Biochemist: The target is an OmpA family protein from Gammaproteobacteria, with this sequence: MQPQSDELAQSIAETGKAIVHINFAVDSAKIEASSQTAIQEIVKLLQQNPQLKLSIDGHTDNTGLAQHNLKLSESRAEAVKNALIQSDIQADRLQPGGFGATQPIADNTTDEGKALNRRVELVKIQ

The starting binder is: SKEELLEEARKLFPDAFNKLTEEQREDLVKFPRYQAKRGGEKAIDDLYSLFEREYEESDDEEMRELVLLMMSIVKKIHEEYFDQ

Structure prediction before any mutation:
């Protein structure tokens, strides 16, 4: 259910951002192999749009302490940036950072809402 | 500046501050500034509210002091970005 590069591009054009659900190992910034397709769609987006620069914003659900989730989400955003650099994307096009649990898009009291909140946002910088 | 914020935090909450690593001390300023810069005033207000809840829910005095330290820095950074 991960969007393809043209869907990402359309979301960024319409709203300034796109949401990607990247799977990480539990309490870790390690990207699971199941998310390599999502990484490659982001690579394709950036290759097809060579002027595009992105903030990579990590987000968690509300489980655990806010300070921990801030660090975890930043580390996850860094891991995504590093995966993109390994596919020859220039580092100065990518700014990683973490929001922890401060920006929920769904209800954190349900498992379904928590899963939606565990996400990466690609936000156009300019 | 980051250095001024950290020195004030050290004076106000010396026991909590001294238990932090250098990386954790830098994180005290880095994360609220990222919230303010990328998420605007709502994001930093939401961060403050999360820390308030953690303060209220904790019965560990050391954790409560650390949360108060973090809230003090968040408030200063809110002023830095939005009160001037």
């Amino acid at each position: 259910m991960q969007p393809q590069s043209d869907e990402l591009a359309q979301s960024i054009a319409e709203t300034g951002k796109a949401i990607v659900h990247i799977n990480f190992a539990v309490d870790s910034a390690k990207i699971e192999a199941s998310s390599q397709t999502a990484i490659q769609e982001i690579v394709k987006l950036l290759q097809q749009n060579p002027q595009l620069k992105l903030s990579i914003d990590g987000h968690t659900d509300n489980t655990g302490l806010a300070q921990h989730n801030l660090k975890l989400s930043e580390s996850r955003a860094e891991a995504v940036k590093n995966a993109l650099i390994q596919s020859d994307i220039q580092a100065d096009r990518l700014q990683p950072g973490g929001f922890g649990a401060t920006q929920p898009i769904a209800d954190n009291t349900t498992d379904e809402g928590k899963a939606l909140n565990r996400r990466v946002e690609l936000v156009k910088i300019q | 500046s980051k250095e001024e914020l950290l020195e004030e935090a050290r004076k106000l909450f010396p026991d909590a501050f001294n238990k932090l690593t250098e990386e954790q001390r830098e994180d005290l300023v880095k994360f609220p500034r990222y919230q303010a810069k990328r998420g605007g005033e709502k994001a930093i207000d939401d961060l403050y509210s999360l820390f308030e809840r953690e303060y209220e829910e904790s019965d560990d005095e050391e954790m409560r002091e650390l949360v108060l330290l973090m809230m003090s820095i968040v408030k200063k950074i809110h002023e830095e970005y939005f009160d001037q």

Structural biologist: Every structure and binding outcome here is a prediction from a modeled interface, not a measurement.

Biochemist: The first candidate is F31→I, in the binder's third helix. F31 rests against target L70, K71 and E74. What happens?

Structural biologist: The substitution is predicted to be strongly deleterious. Isoleucine still meets L70 and E74 but loses K71, and binder Q35 loses a hydrogen bond to target T102. New contacts from binder D27 and K30 do not compensate. A branched side chain probably covers this target helix less well than a flat ring.

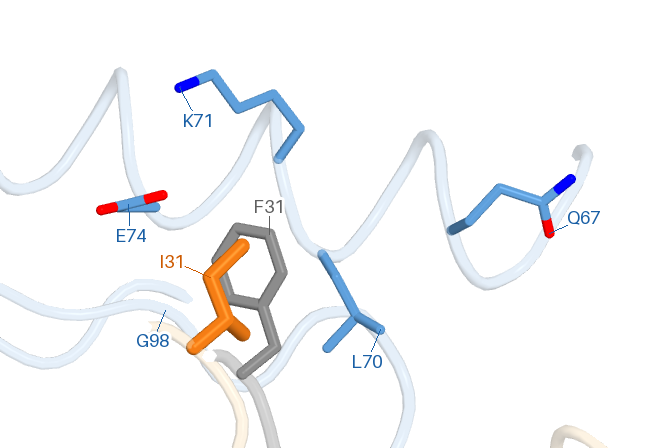
F31→I is shown with the old side chain gray, the new one orange, and target Q67, L70, K71, E74 and G98 blue. Dashes in these pictures mark polar contacts in a single prediction; the text goes by what most predictions agree on, which may be fewer bonds.

Biochemist: What about F31→G, which removes that side chain altogether?

Structural biologist: This too is predicted to be strongly deleterious, and the binder cannot be placed reliably. Glycine presumably leaves the patch around target L70 uncovered and may loosen the binder's helix.

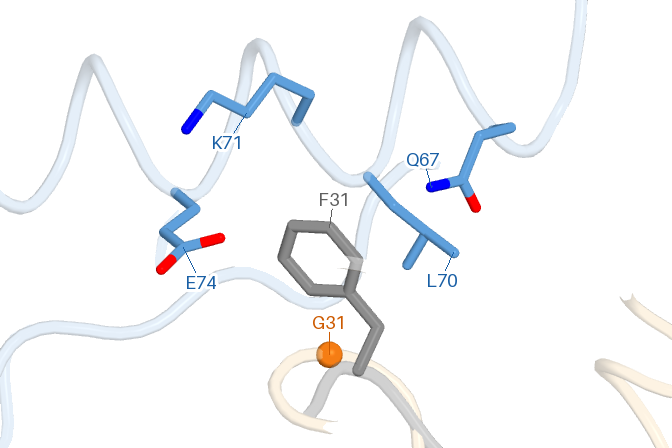
F31→G is shown beside target Q67, L70, K71 and E74.

Biochemist: One turn away, binder D27 forms a salt bridge with target K71 and lies near the similarly charged E74. How does D27→E fare?

Structural biologist: The prediction is highly deleterious, with no dependable bound arrangement. The charge is unchanged, so the extra methylene may misplace it relative to K71 and E74, though that is conjecture.

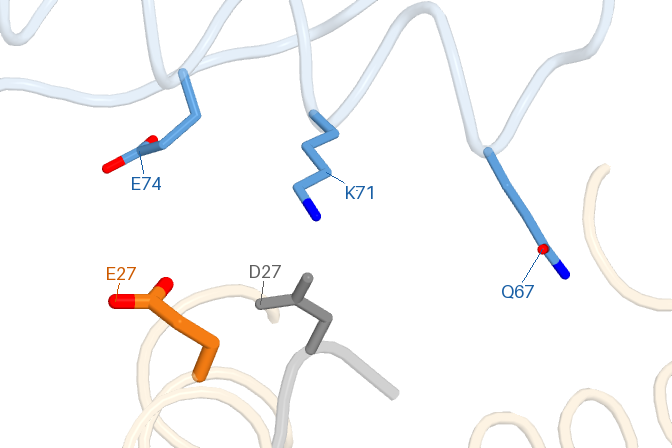
D27→E appears with target Q67, K71 and E74.

Biochemist: Suppose F31→M puts a flexible hydrophobic chain where the ring meets target L70, K71 and E74?

Structural biologist: Methionine is predicted to be strongly deleterious, and its contacts are uncertain. Hydrophobicity alone seems insufficient here, so the ring's shape and rigidity may matter.

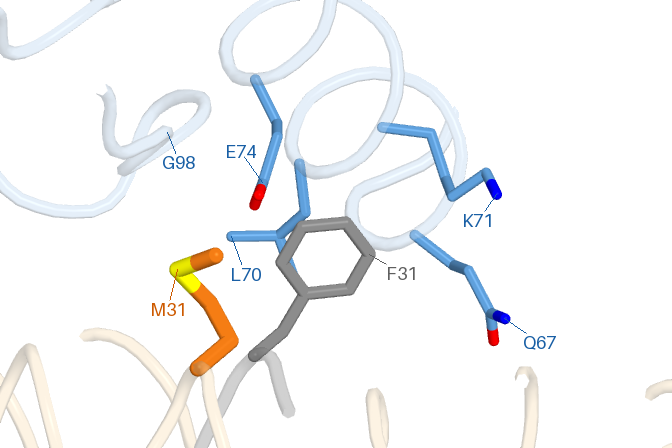
F31→M is drawn near target Q67, L70, K71, E74 and G98.

Biochemist: Binder G39, also in the third helix, only grazes target F99. What does G39→Q do?

Structural biologist: It has a large deleterious effect in the prediction, and no trustworthy complex emerges. There may be too little room for a side chain so close to that target loop.

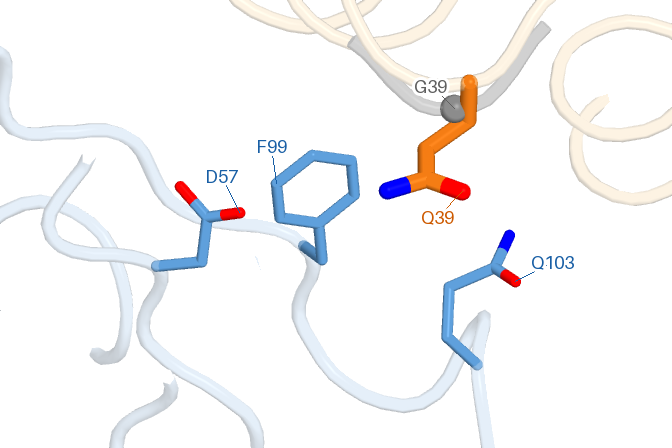
G39→Q is shown with target D57, F99 and Q103.

Biochemist: And F31→Q, offering an amide to target L70, K71 and E74 in place of the ring?

Structural biologist: That is predicted to be strongly deleterious. Glutamine touches L70 and hydrogen bonds to E74, but no longer lies against K71. The polar bond apparently cannot replace broad aromatic packing.

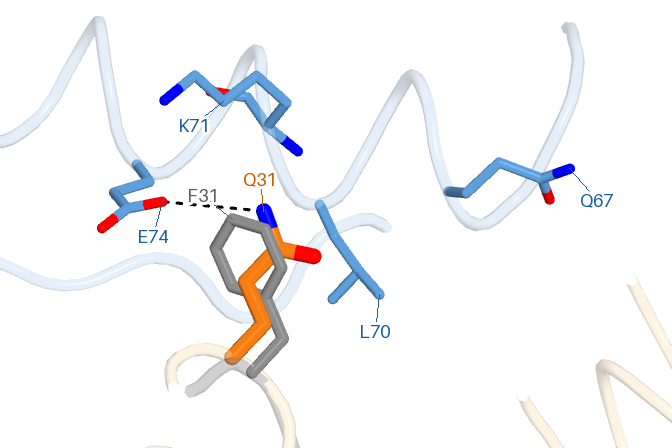
F31→Q appears beside target Q67, L70, K71 and E74.

Biochemist: Binder Y34, in the third helix, lies over target G97, G98 and F99 and hydrogen bonds to S55 and D57. What if Y34→F removes its hydroxyl?

Structural biologist: The change is predicted to be beneficial, and this candidate becomes the working design. Phenylalanine gives up both hydrogen bonds but keeps the packing. The glycines leave a flat stretch of target strand that suits a ring, and the hydroxyl's bonds may not repay the cost of shedding its water.

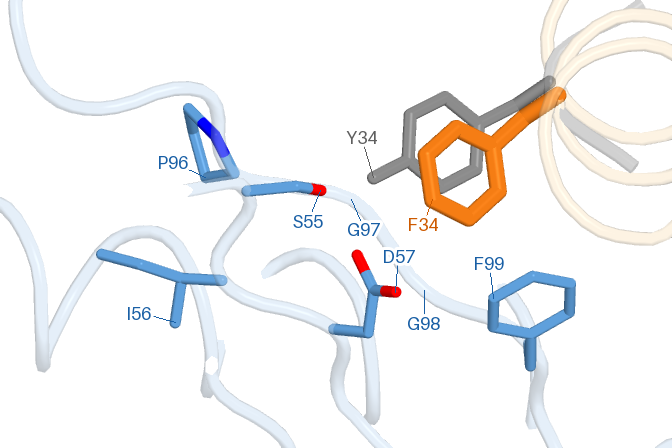
Y34→F is shown among target residues including S55, D57, G97, G98 and F99.

Biochemist: In the fourth helix, binder L47 sits against target T102. How does L47→P compare with the new working design?

Structural biologist: Proline is predicted to be strongly deleterious, leaving the binder's position unresolved. Lacking a backbone amide hydrogen, it probably distorts the helix while also removing leucine's packing.

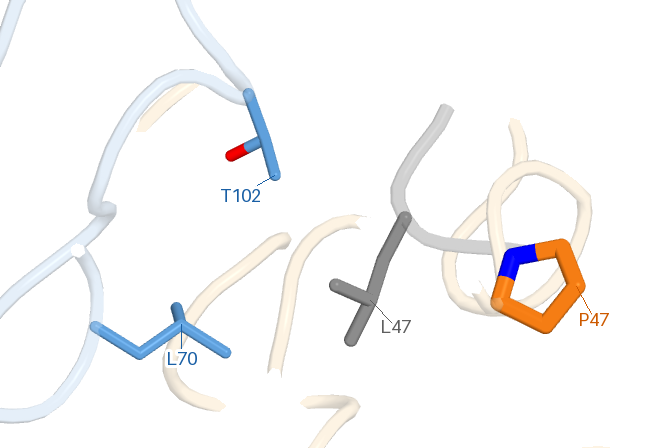
L47→P is laid onto the earlier design's pose, beside target L70 and T102.

Biochemist: In the working design, R38 on the third helix touches target F99, hydrogen bonds to S55 and forms a salt bridge with D57. What follows from R38→E?

Structural biologist: Reversing the charge is predicted to be highly deleterious. No reliable structure shows the new contacts, but repulsion from D57 is a plausible cause.

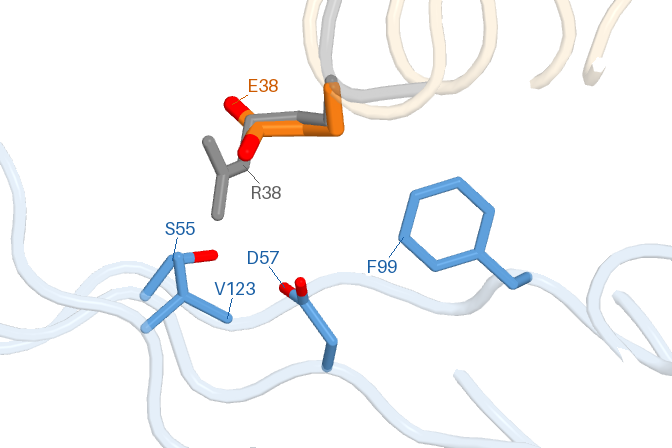
R38→E is overlaid on the earlier design's pose, with target S55, D57, F99 and V123.

Biochemist: F31→A leaves a methyl group where the binder's ring covers target L70, K71 and E74. What is the result?

Structural biologist: It is predicted to be strongly deleterious, with no convincing placement on the target. Alanine favors helices, so lost packing is a likelier explanation than a loosened backbone.

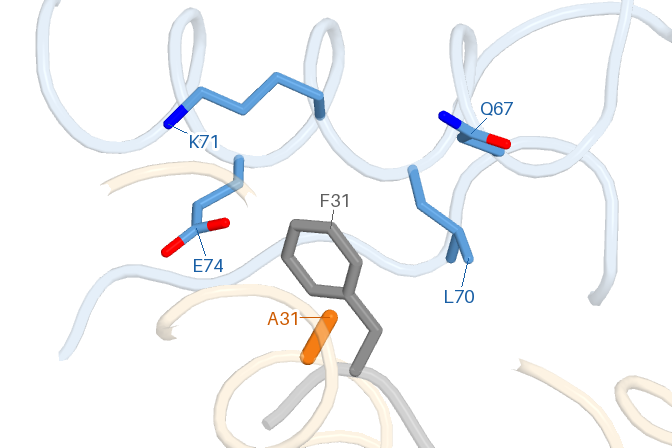
F31→A is drawn with target Q67, L70, K71 and E74.

Biochemist: What about F34→E, at the ring lying over target G97, G98 and F99?

Structural biologist: The predicted effect is large and deleterious, and the bound geometry is uncertain. Glutamate offers less packing surface and may bring negative charge too near target D57.

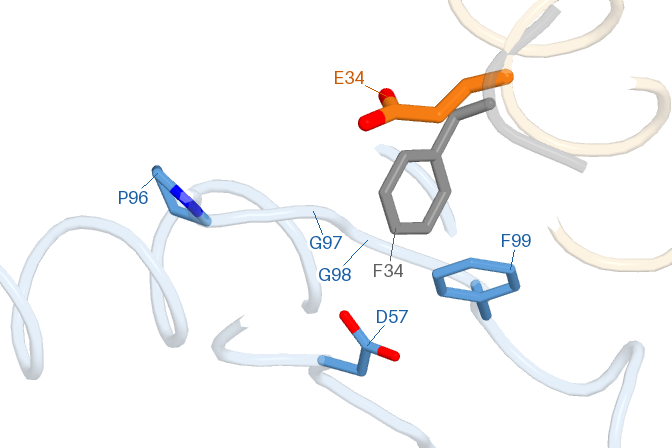
F34→E appears with target D57, P96, G97, G98 and F99.

Biochemist: R38→Y puts an aromatic residue where arginine meets target S55, D57 and F99. How does that go?

Structural biologist: Tyrosine is predicted to be strongly deleterious. It loses all three contacts and rests against target Q95 instead. This site seems to prefer a flexible, positive side chain to a rigid ring.

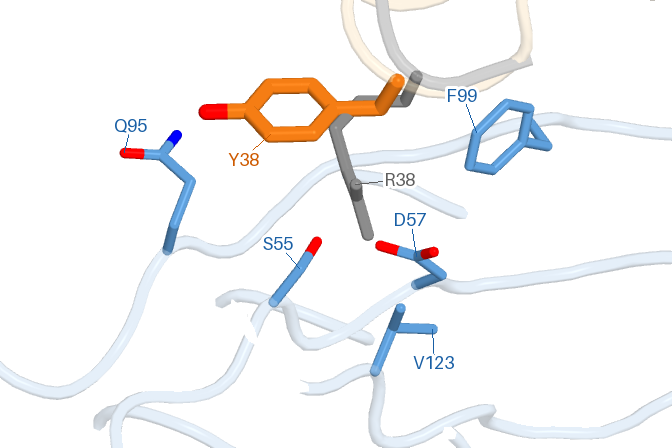
R38→Y is shown near target S55, D57, Q95, F99 and V123.

Biochemist: Binder Q35, in the third helix, contacts target F99 and T102, hydrogen bonding to T102 and the backbone of F99. What does Q35→V do?

Structural biologist: Valine is predicted to be beneficial and joins F34 in the working design. It loses those hydrogen bonds and only brushes target L70, G98, F99 and T102, so the contacts do not readily explain the gain. Perhaps a small nonpolar group is easier to bury here than an amide.

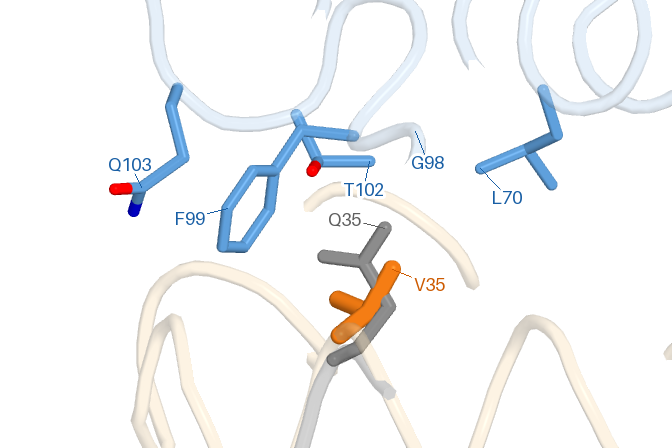
Q35→V is drawn among target L70, G98, F99, T102 and Q103.

Biochemist: Binder L47 now touches both target L70 and T102. What happens with L47→D?

Structural biologist: A strongly deleterious effect is predicted, without a dependable model of the complex. Aspartate is shorter and charged, and burying it beside L70 would probably be costly.

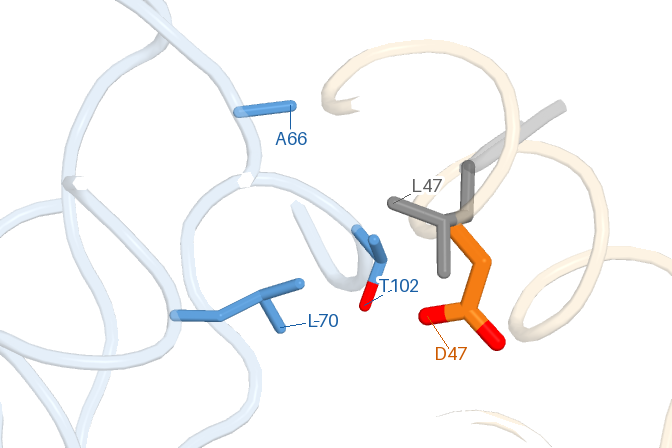
L47→D is superimposed on the earlier design's pose, near target A66, L70 and T102.

Biochemist: And F34→S, placing a small polar residue over target G97, G98 and F99?

Structural biologist: Serine is predicted to be highly deleterious. It makes no consistent contact with the target, and although binder R38, L50 and E54 gain contacts, these apparently cannot make up for leaving the strand uncovered.

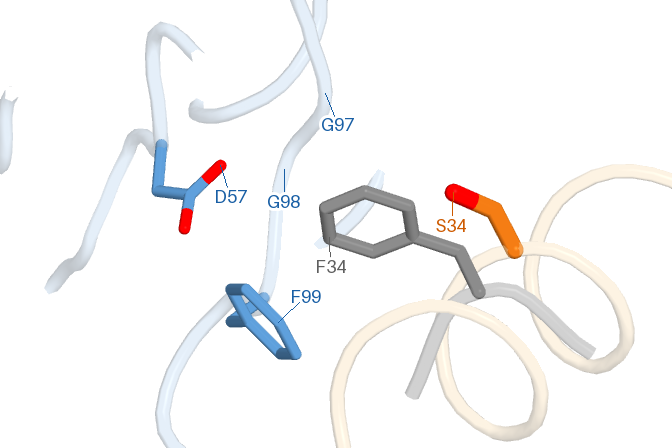
F34→S appears beside target D57, G97, G98 and F99.

Biochemist: In the fifth helix, binder M70 leans on target Q67. How does M70→T fare?

Structural biologist: It is predicted to be neutral, so the working design keeps methionine. Threonine scarcely reaches Q67, while binder F51 picks up a contact with that residue, which may offset the loss.

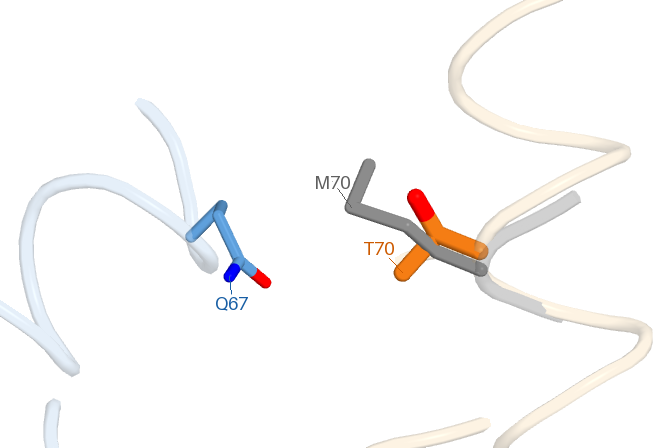
M70→T is shown with target Q67.

Biochemist: Binder D46, in the fourth helix, makes only glancing contact with target T102. What about D46→N?

Structural biologist: This substitution is predicted to be beneficial and is carried into the working design. Asparagine settles against T102 and hydrogen bonds to its backbone. Its amide can donate a hydrogen bond where a carboxylate cannot, which likely helps. Elsewhere, binder D27 no longer sits close to the negative charge of target E74.

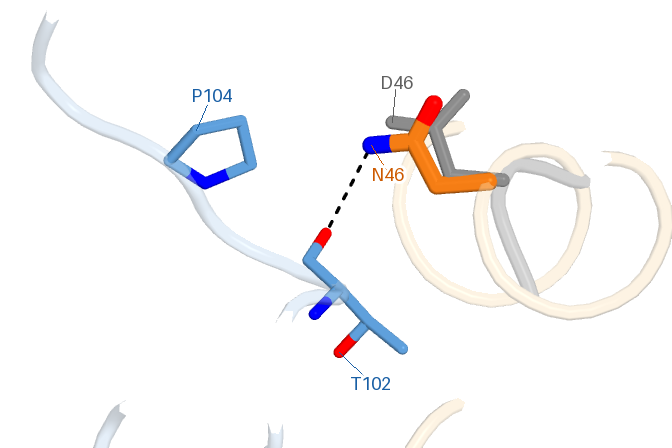
D46→N is drawn beside target T102 and P104.

Biochemist: What if F34→R replaces the ring on target G97, G98 and F99 with a long, positive side chain?

Structural biologist: The prediction is neutral, and F34 stays. Arginine still lies against G97 and F99 and adds a salt bridge to target E74. Its long chain and flat guanidinium group may stand in for the ring in a way that serine and glutamate cannot.

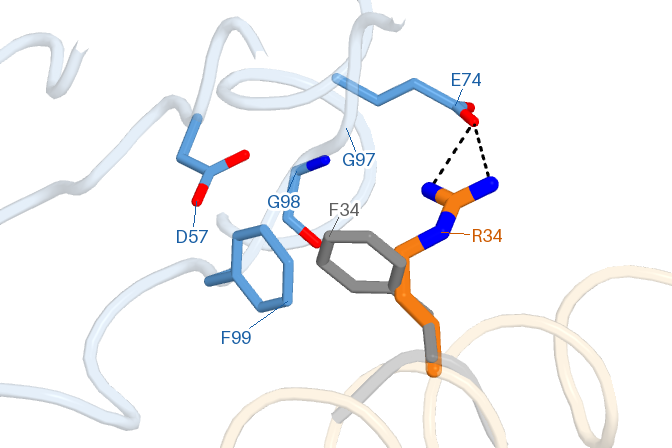
F34→R appears with target D57, E74, G97, G98 and F99.

Biochemist: And R38→K, where arginine engages target S55, D57 and F99?

Structural biologist: Lysine is predicted to be neutral, and the working design retains arginine. The F99 contact survives, but the hydrogen bond and salt bridge do not. Those bonds therefore seem dispensable, provided a long, positive side chain still lies along F99.

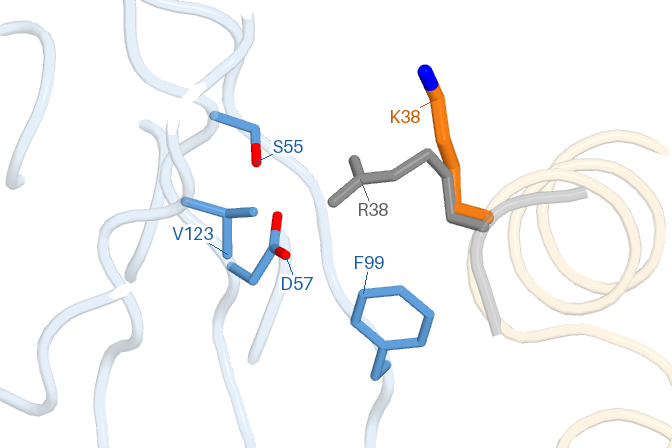
R38→K is shown near target S55, D57, F99 and V123.

Biochemist: Which design is best overall?

Structural biologist: The one combining Y34→F, Q35→V and D46→N, which is predicted to be far better than the start. Its sequence is: SKEELLEEARKLFPDAFNKLTEEQREDLVKFPRFVAKRGGEKAIDNLYSLFEREYEESDDEEMRELVLLMMSIVKKIHEEYFDQ

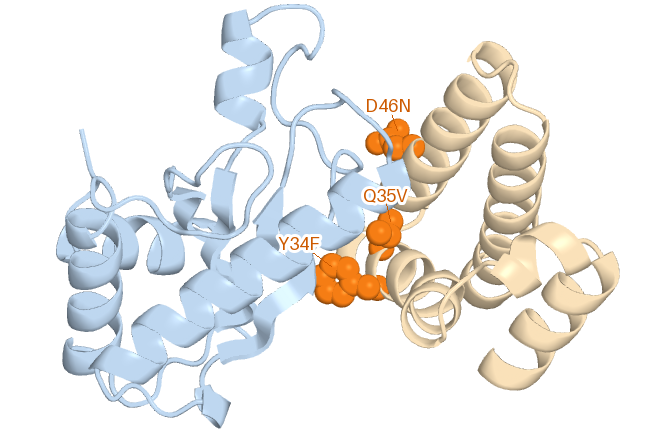
The whole final complex is shown with the target pale blue, the binder pale orange, and the side chains changed by Y34→F, Q35→V and D46→N as orange spheres.

Biochemist: So what does this target want from a binder?

Structural biologist: The predictions favor an interface carried mainly by the binder's third and fourth helices. Position 31 wants phenylalanine against target L70, K71 and E74, and none of the replacements tried comes close. Position 34 needs a large side chain over target G97 to F99, with phenylalanine preferred to tyrosine and arginine about as good as phenylalanine. Position 38 suits arginine or lysine along target F99.

Around target T102, the predictions favor valine at binder position 35, asparagine at 46 and leucine at 47. Binder E23 and D27 pair with target K71, and binder K30 with target E74, while binder position 70 tolerates threonine.

They argue against negative charge at binder positions 34, 38 and 47, serine at 34, tyrosine at 38 and proline at 47. They also favor keeping binder D27 and G39 over the longer glutamate and glutamine.